A binder for this site on the DUF4878 domain-containing protein from Prevotella bivia has to satisfy several kinds of chemistry at once: hydrophobic side chains, backbone groups along a strand, and charges of both signs. All structures and binding effects described here are computed, with no experiment behind them.

Target sequence: MLQQHKWQYLAAIALTALFMACGSKKGEEAKDGFFAAKAAKAYYEQLVKGKFDAFINGEVRSQRLPQTYKDQLAINLQKFTEARTKDHAKVDSITIVNATFSVKDSTARAYLMLHYADTTQEQIVVPMEKYHGKWLMR

Starting minibinder, 77 residues: SLERARETLEVAARDPRKREDAERGLEYADRFRRARDEARRTGSPEAREVARRAYNELLAYAAKHFPALVFFLISSL

Modelled complex:
């Protein structure tokens, strides 16, 4: 299944600005942004593995949804994933491209790269917010 | 989530190689957002049908050009 790259950008893996901060007082904001990105990556890995309940529970909005509604979301995600697997390359891996953090409102943006089995790639942005000490997806 | 889809497309629009496709995706996303908001405001069956059509057009466009966005759109229903 060797596809053209879907004219995607193949050159956008650079973390030059993100190497700077770890273990210092000034680096604490970059560290929090990185933790948010690691959480987003983990949630999307769960989605890719078919752990739909875990993915849904990683969303901020699901914290106030009835279980019956969440069950329907999981069914919808399962049906979509099954249909997609017939027609599209699988996601092989997910990497973190970048992360930003806003101290003011305890939010972050996770920039993830999805690596598909046909060697194509797609970058996504996952806004994150800290809710009761946990990073959740908006 | 429509927010994730829009932010993903906004970042993609910064890359000249993807900009045309991403800006077109944002147009589809904005049409759906406006139709959805109108349907929520009025409750009318006609407005809901316009929103449904706009959603399906956005979904079809995303499936072709930005397939990861489909995950966002399904989960926003």
């Amino acid at each position: 299944m060797l596809q053209q790259h879907k004219w995607q950008y193949l050159a956008a893996i650079a973390l030059t600005a993100l190497f700077m901060a770890c273990g210092s007082k000034k680096g604490e904001e970059a560290k929090d942004g990185f933790f948010a990105a690691k959480a987003a990556k983990a949630y999307y890995e769960q989605l890719v593995k078919g752990k739909f309940d875990a993915f849904i529970n990683g969303e901020v909005r699901s914290q106030r949804l009835p279980q019956t509604y969440k069950d329907q979301l999981a069914i919808n995600l399962q049906k979509f994933t099954e249909a997609r697997t017939k027609d599209h390359a699988k996601v092989d891996s997910i990497t973190i491209v970048n992360a930003t953090f806003s101290v003011k409102d305890s939010t972050a943006r996770a920039y993830l790269m999805l690596h598909y089995a046909d060697t194509t790639q797609e970058q996504i942005v996952v806004p994150m917010e800290k809710y009761h000490g946990k990073w959740l997806m908006r | 989530s429509l927010e994730r889809a829009r932010e993903t497309l906004e970042v993609a629009a910064r890359d000249p190689r993807k900009r045309e496709d991403a800006e077109r995706g944002l147009e589809y996303a904005d049409r759906f957002r406006r139709a959805r908001d109108e349907a929520r405001r009025t409750g009318s069956p006609e407005a809901r049908e316009v929103a449904r059509r706009a959603y399906n057009e956005l979904l079809a466009y995303a499936a072709k050009h930005f397939p990861a966005l489909v995950f966002f759109l399904i989960s926003s229903l």

The binder's first helix lies along target residues I124 to P127, while its fourth meets target E122 and a helical surface that includes Y44 and F80. Each candidate is compared with the reference, the best design so far. Substituted residues belong to the binder, and the partners they contact belong to the target.

The first candidate makes S76->L at the end of helix 4, where serine only grazes target R61. Predicted binding is stronger, and the candidate becomes the reference. Leucine stays just as peripheral, and binder R4 loses a hydrogen bond to the R138 backbone, so the contacts do not explain the gain.

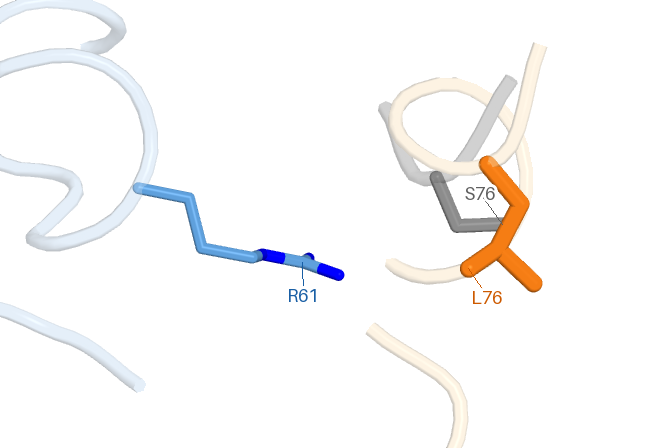
S76->L beside target R61, with the old side chain gray, the new one orange and the target's residues blue. Only one of the repeated predictions is pictured each time, with dashes for its possible hydrogen bonds; the description keeps to bonds found in a majority of the models.

In helix 1, R4->W replaces an arginine that hydrogen-bonds to target Y44, forms a salt bridge with E59 and rests against V126 and P127. The modelled interface deteriorates sharply. Tryptophan lies against E59, P127, M137 and R138 and bonds to the R138 backbone, but this apparently cannot make up for the disturbed polar network: the Y44 bond and E59 bridge go, as do the links from binder S1 and E3 to R138.

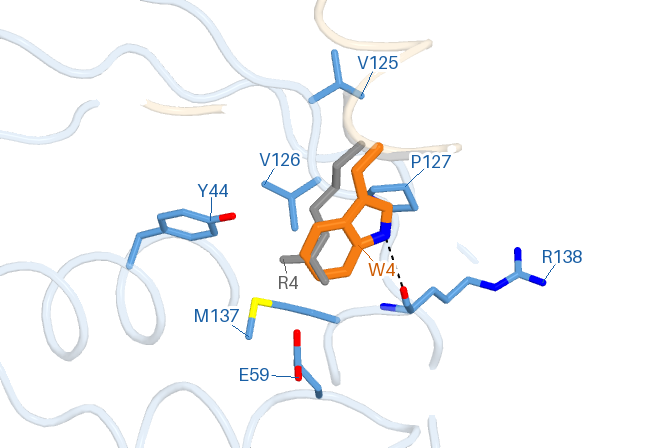
R4->W among target Y44, E59, P127, M137 and R138.

R4->K puts another positive side chain in place of the arginine that pairs with E59. Predicted binding is much weaker. Lysine touches P127 and bonds to the R138 backbone but engages neither Y44 nor E59, suggesting that charge alone cannot stand in for arginine's longer, forked side chain.

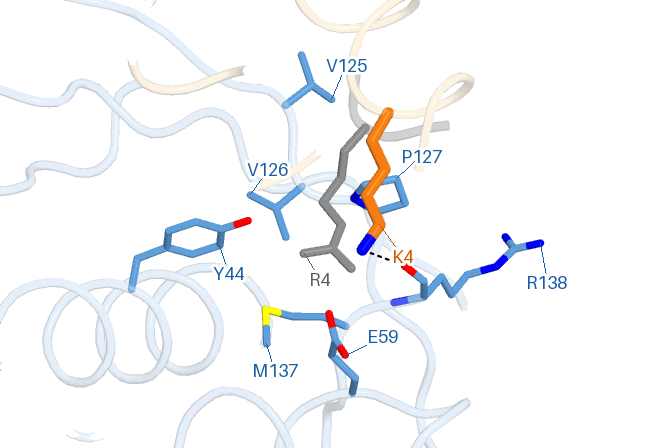
R4->K with target Y44, E59, P127 and R138.

E3->W replaces a helix 1 glutamate that touches P127 and forms salt bridges with R109 and R138. The substitution is predicted to impair binding. Tryptophan contacts P127 and R138, but the loss of a negative charge between two target arginines probably outweighs that packing.

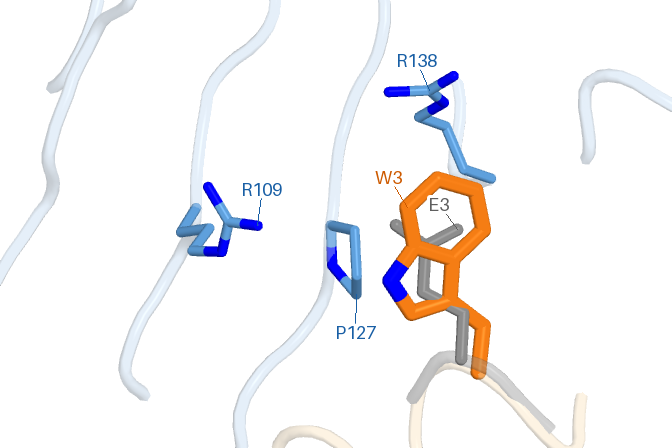
E3->W near target R109, P127 and R138.

R4->S exchanges the arginine bound to Y44 and E59 for a small polar residue. Predicted binding is essentially unchanged, and the reference keeps arginine. Serine merely brushes V125, V126 and P127, while binder F71 gains contact with Y44. The contacts do not readily explain this tolerance, which cautions against treating arginine's bonds as indispensable.

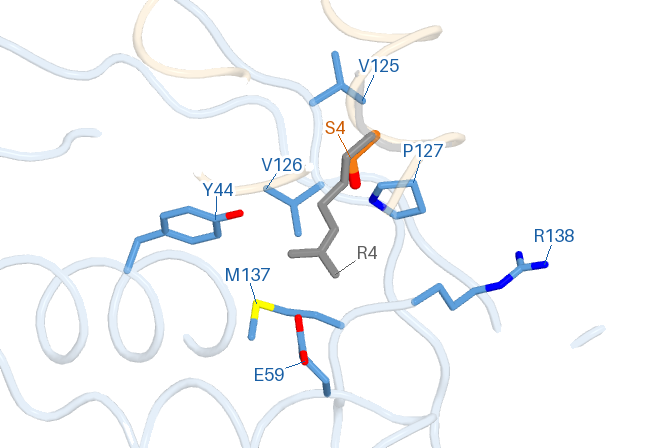
R4->S with target Y44, E59 and V125 to P127.

With R4->N, a short amide takes the place of the same partner of Y44 and E59. The modelled interface deteriorates greatly. Asparagine retains only P127, and binder F71 again picks up Y44. Serine gives up the same polar bonds, so their loss alone cannot account for the result.

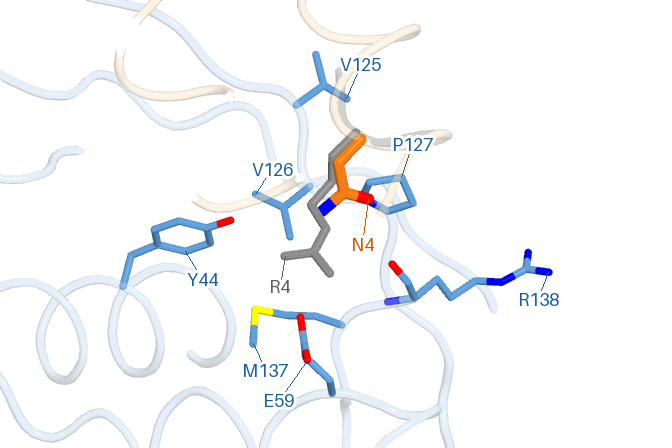
R4->N beside target Y44, E59 and P127.

Near the end of helix 4, S75->D alters a serine in marginal contact with R61. Predicted binding holds about level, and the substitution is not carried forward. Aspartate settles against L73 while the backbone of binder L77 loses its hydrogen bond to target Y69, possibly an even trade.

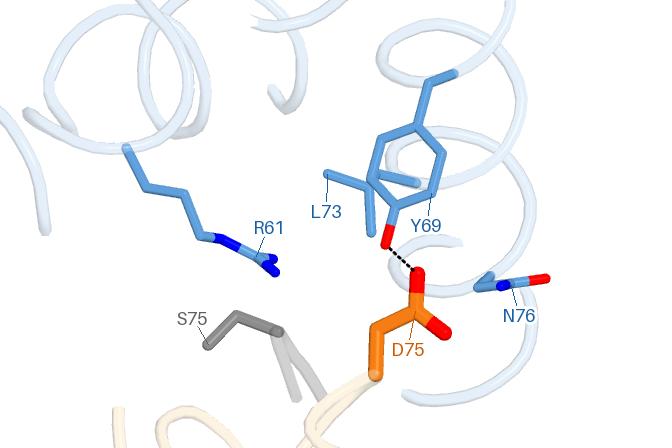
S75->D among target R61, Y69, L73 and N76.

R4->E reverses the charge of the residue that pairs with E59 and bonds to Y44. This candidate has weaker predicted binding. Glutamate touches only P127. An acid may be poorly suited to the neighborhood of E59, but lysine fares worse still, so charge does not set the ranking here.

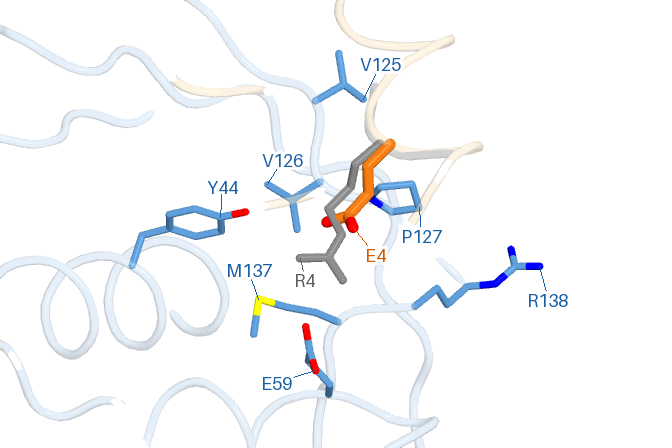
R4->E with target Y44, E59, P127 and R138.

T8->L changes a helix 1 threonine that sits against I124 and hydrogen-bonds to the backbone of V125. It is predicted to impair binding severely. The candidate cannot be placed reliably on the target, so its contacts are unknown. Leucine lacks a hydroxyl to offer the strand and may also be too bulky for so close an approach.

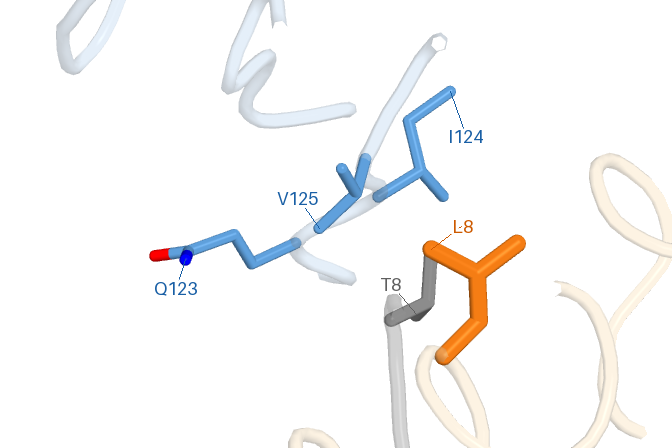
T8->L alongside target Q123, I124 and V125.

In helix 4, F72->L replaces an aromatic ring lying against Y44 and I124. The modelled interface improves, and the substitution joins S76->L in the reference. Leucine keeps both partners, while neighboring binder F71 leaves target F80 for V91 and L114. A smaller hydrophobic residue may allow the helix to seat more comfortably.

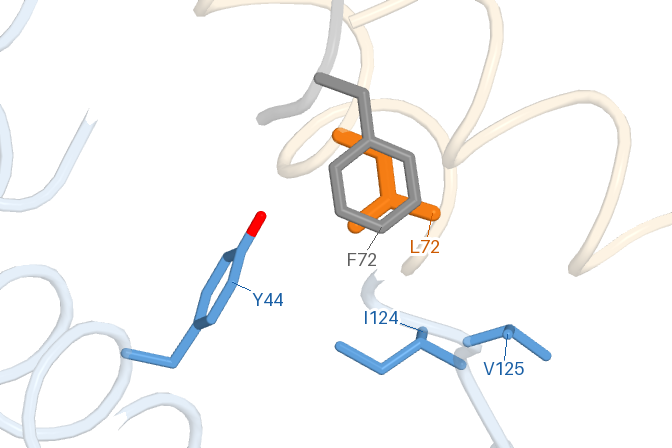
F72->L next to target Y44, I124 and V125.

A68->S adds a hydroxyl to a helix 4 alanine that touches E122 and bonds to it through the binder backbone. Predicted binding is weaker. Serine makes an extra hydrogen bond to E122, but binder P67 loses contact with E122 and binder F71 with L114. The new bond probably fails to repay the lost packing and the cost of taking a hydroxyl out of water.

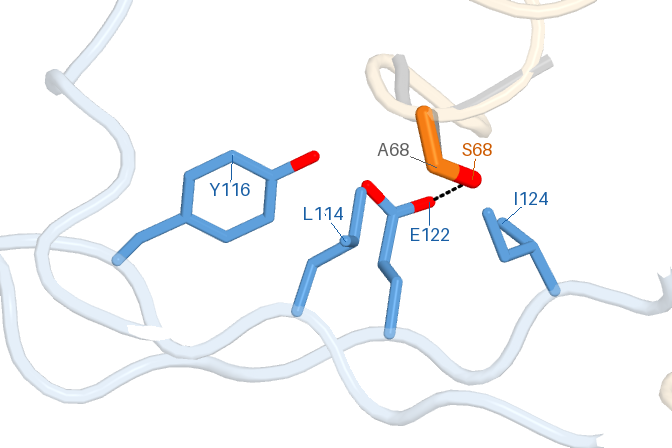
A68->S among target L114, Y116, E122 and I124.

R4->Y substitutes a phenol ring for the arginine, which in this reference touches M137 as well as Y44, E59, V126 and P127. The modelled interface deteriorates. Tyrosine lies against R109 and P127, binder E7 gains Y111, and binder V11 moves from V125 to Q123. These changes suggest that helix 1 shifts into a less favorable position along the strand.

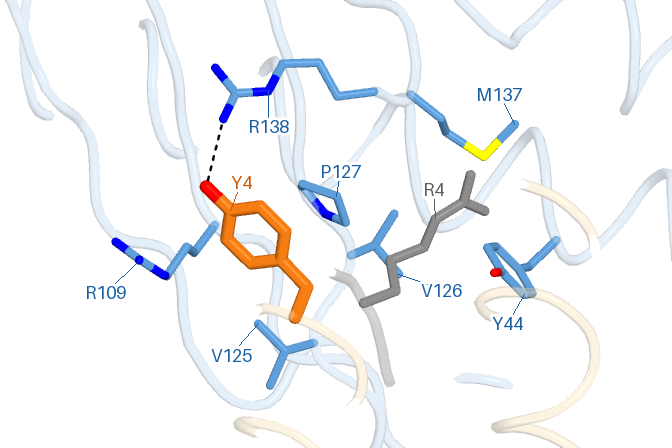
R4->Y with target Y44, R109, P127 and M137.

E7->D shortens a helix 1 acid that forms a salt bridge with R109 and rests on V125. There is little change in predicted binding, so glutamate stays. Aspartate preserves both interactions, which suggests that this site accommodates either length of acidic side chain.

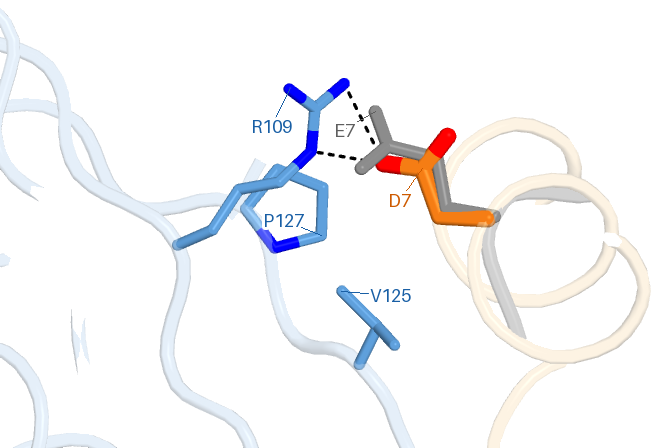
E7->D near target R109, V125 and P127.

R4->K is now tested in the reference carrying L72, again replacing the arginine that links Y44 and E59. As before, predicted binding is far weaker. Lysine contacts only P127, while binder S1 loses its bond to the R138 backbone and binder E3 loses P127. The poor fit of lysine seems to hold with either residue at position 72.

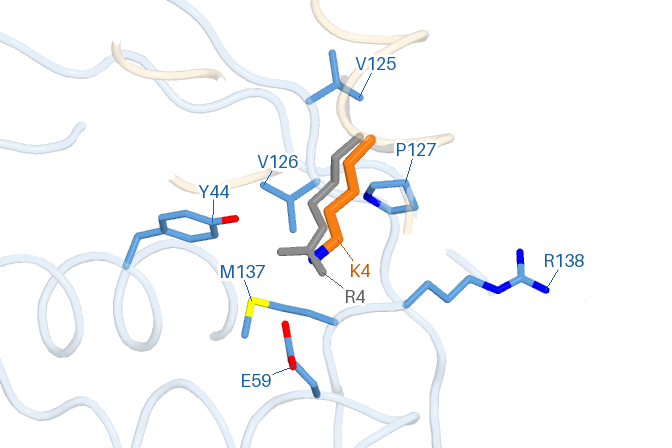
R4->K among target Y44, E59, P127, M137 and R138.

L72->H introduces a polar ring where leucine meets Y44 and I124. The change is predicted to impair binding. Histidine keeps both contacts and adds a hydrogen bond to Y44, yet binder F71 loses V91 and L114. As at position 68, an added bond appears to be worth less than a good nonpolar fit.

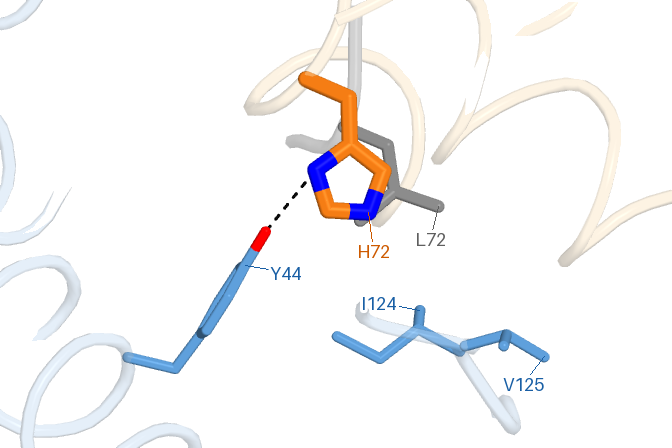
L72->H beside target Y44, I124 and V125.

R4->I places a branched hydrocarbon where arginine reaches Y44, E59, V126, P127 and M137. The result is a large deterioration of the modelled interface. Only the P127 contact survives at this position, and binder S1 and E3 also lose contacts. New ones elsewhere, including a bond from binder K18 to the Q121 backbone, may reflect an unfavorable repositioning of the binder.

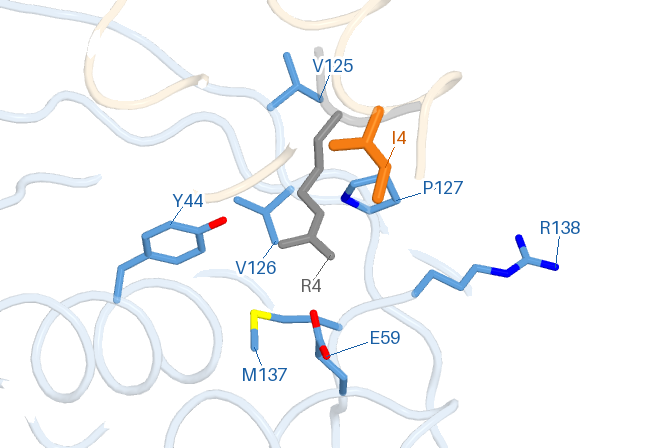
R4->I with target Y44, E59, V126, P127 and M137.

F71->I trims a helix 4 side chain that contacts L47, R84, V91 and L114. Predicted binding is stronger, and this candidate becomes the reference. Isoleucine rests against Y44 instead, binder R4 regains its bond to the R138 backbone, and binder L77 meets target L77. Since isoleucine itself touches less of the target, the benefit may lie in letting the surrounding interface close up.

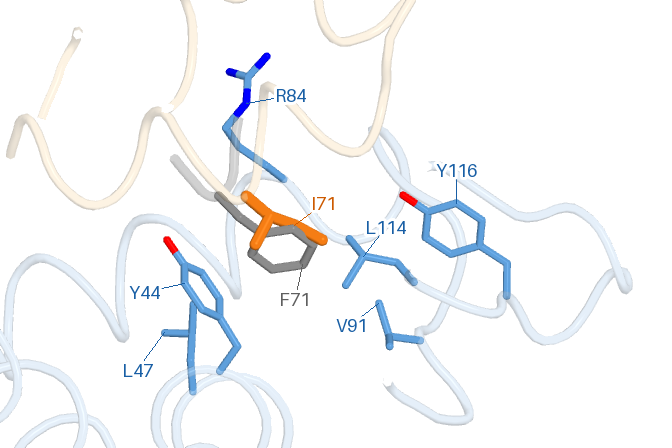
F71->I among target Y44, L47, R84, V91 and L114.

The best design overall is S76->L + F72->L + F71->I. Its predicted binding is much stronger than that of the start, and its interface is modelled with confidence.

Final sequence: SLERARETLEVAARDPRKREDAERGLEYADRFRRARDEARRTGSPEAREVARRAYNELLAYAAKHFPALVILLISLL

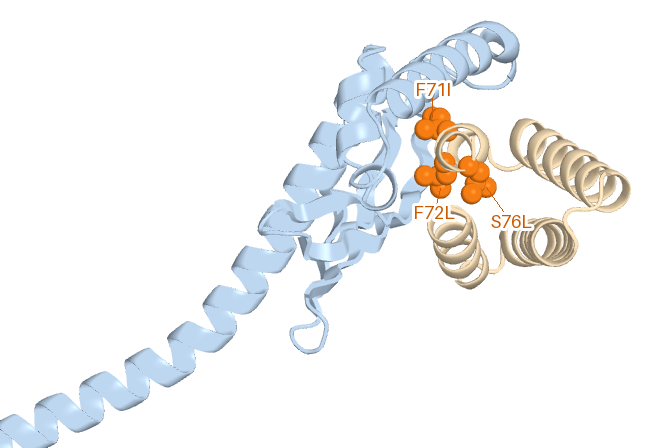
The final complex, with the target pale blue, the binder pale orange and the side chains that differ from the start as orange spheres.

On helix 1, the predictions favor polar side chains matched to the target's strand and nearby charges. These are glutamate at position 3 between target R109 and R138, either acid at 7 facing R109, and threonine at 8 bonded to the V125 backbone. Arginine at 4 ties together target Y44, E59 and the R138 backbone. Of its tested replacements only serine keeps pace, so lysine, asparagine, glutamate, isoleucine, tyrosine and tryptophan are best avoided there.

On helix 4, the predictions favor compact nonpolar residues: alanine at 68 beside target E122, isoleucine at 71 against Y44, and leucine at 72 against Y44 and I124. Binder V70 and I74 cover the patch around target F80, although neither is varied here. Leucine is preferred to serine at 76 for no evident structural reason, and 75 accepts serine or aspartate. The models argue against the bulk of phenylalanine at 71 and 72, and against polar substitutions at 68 and 72 that gain a hydrogen bond at the expense of neighboring packing.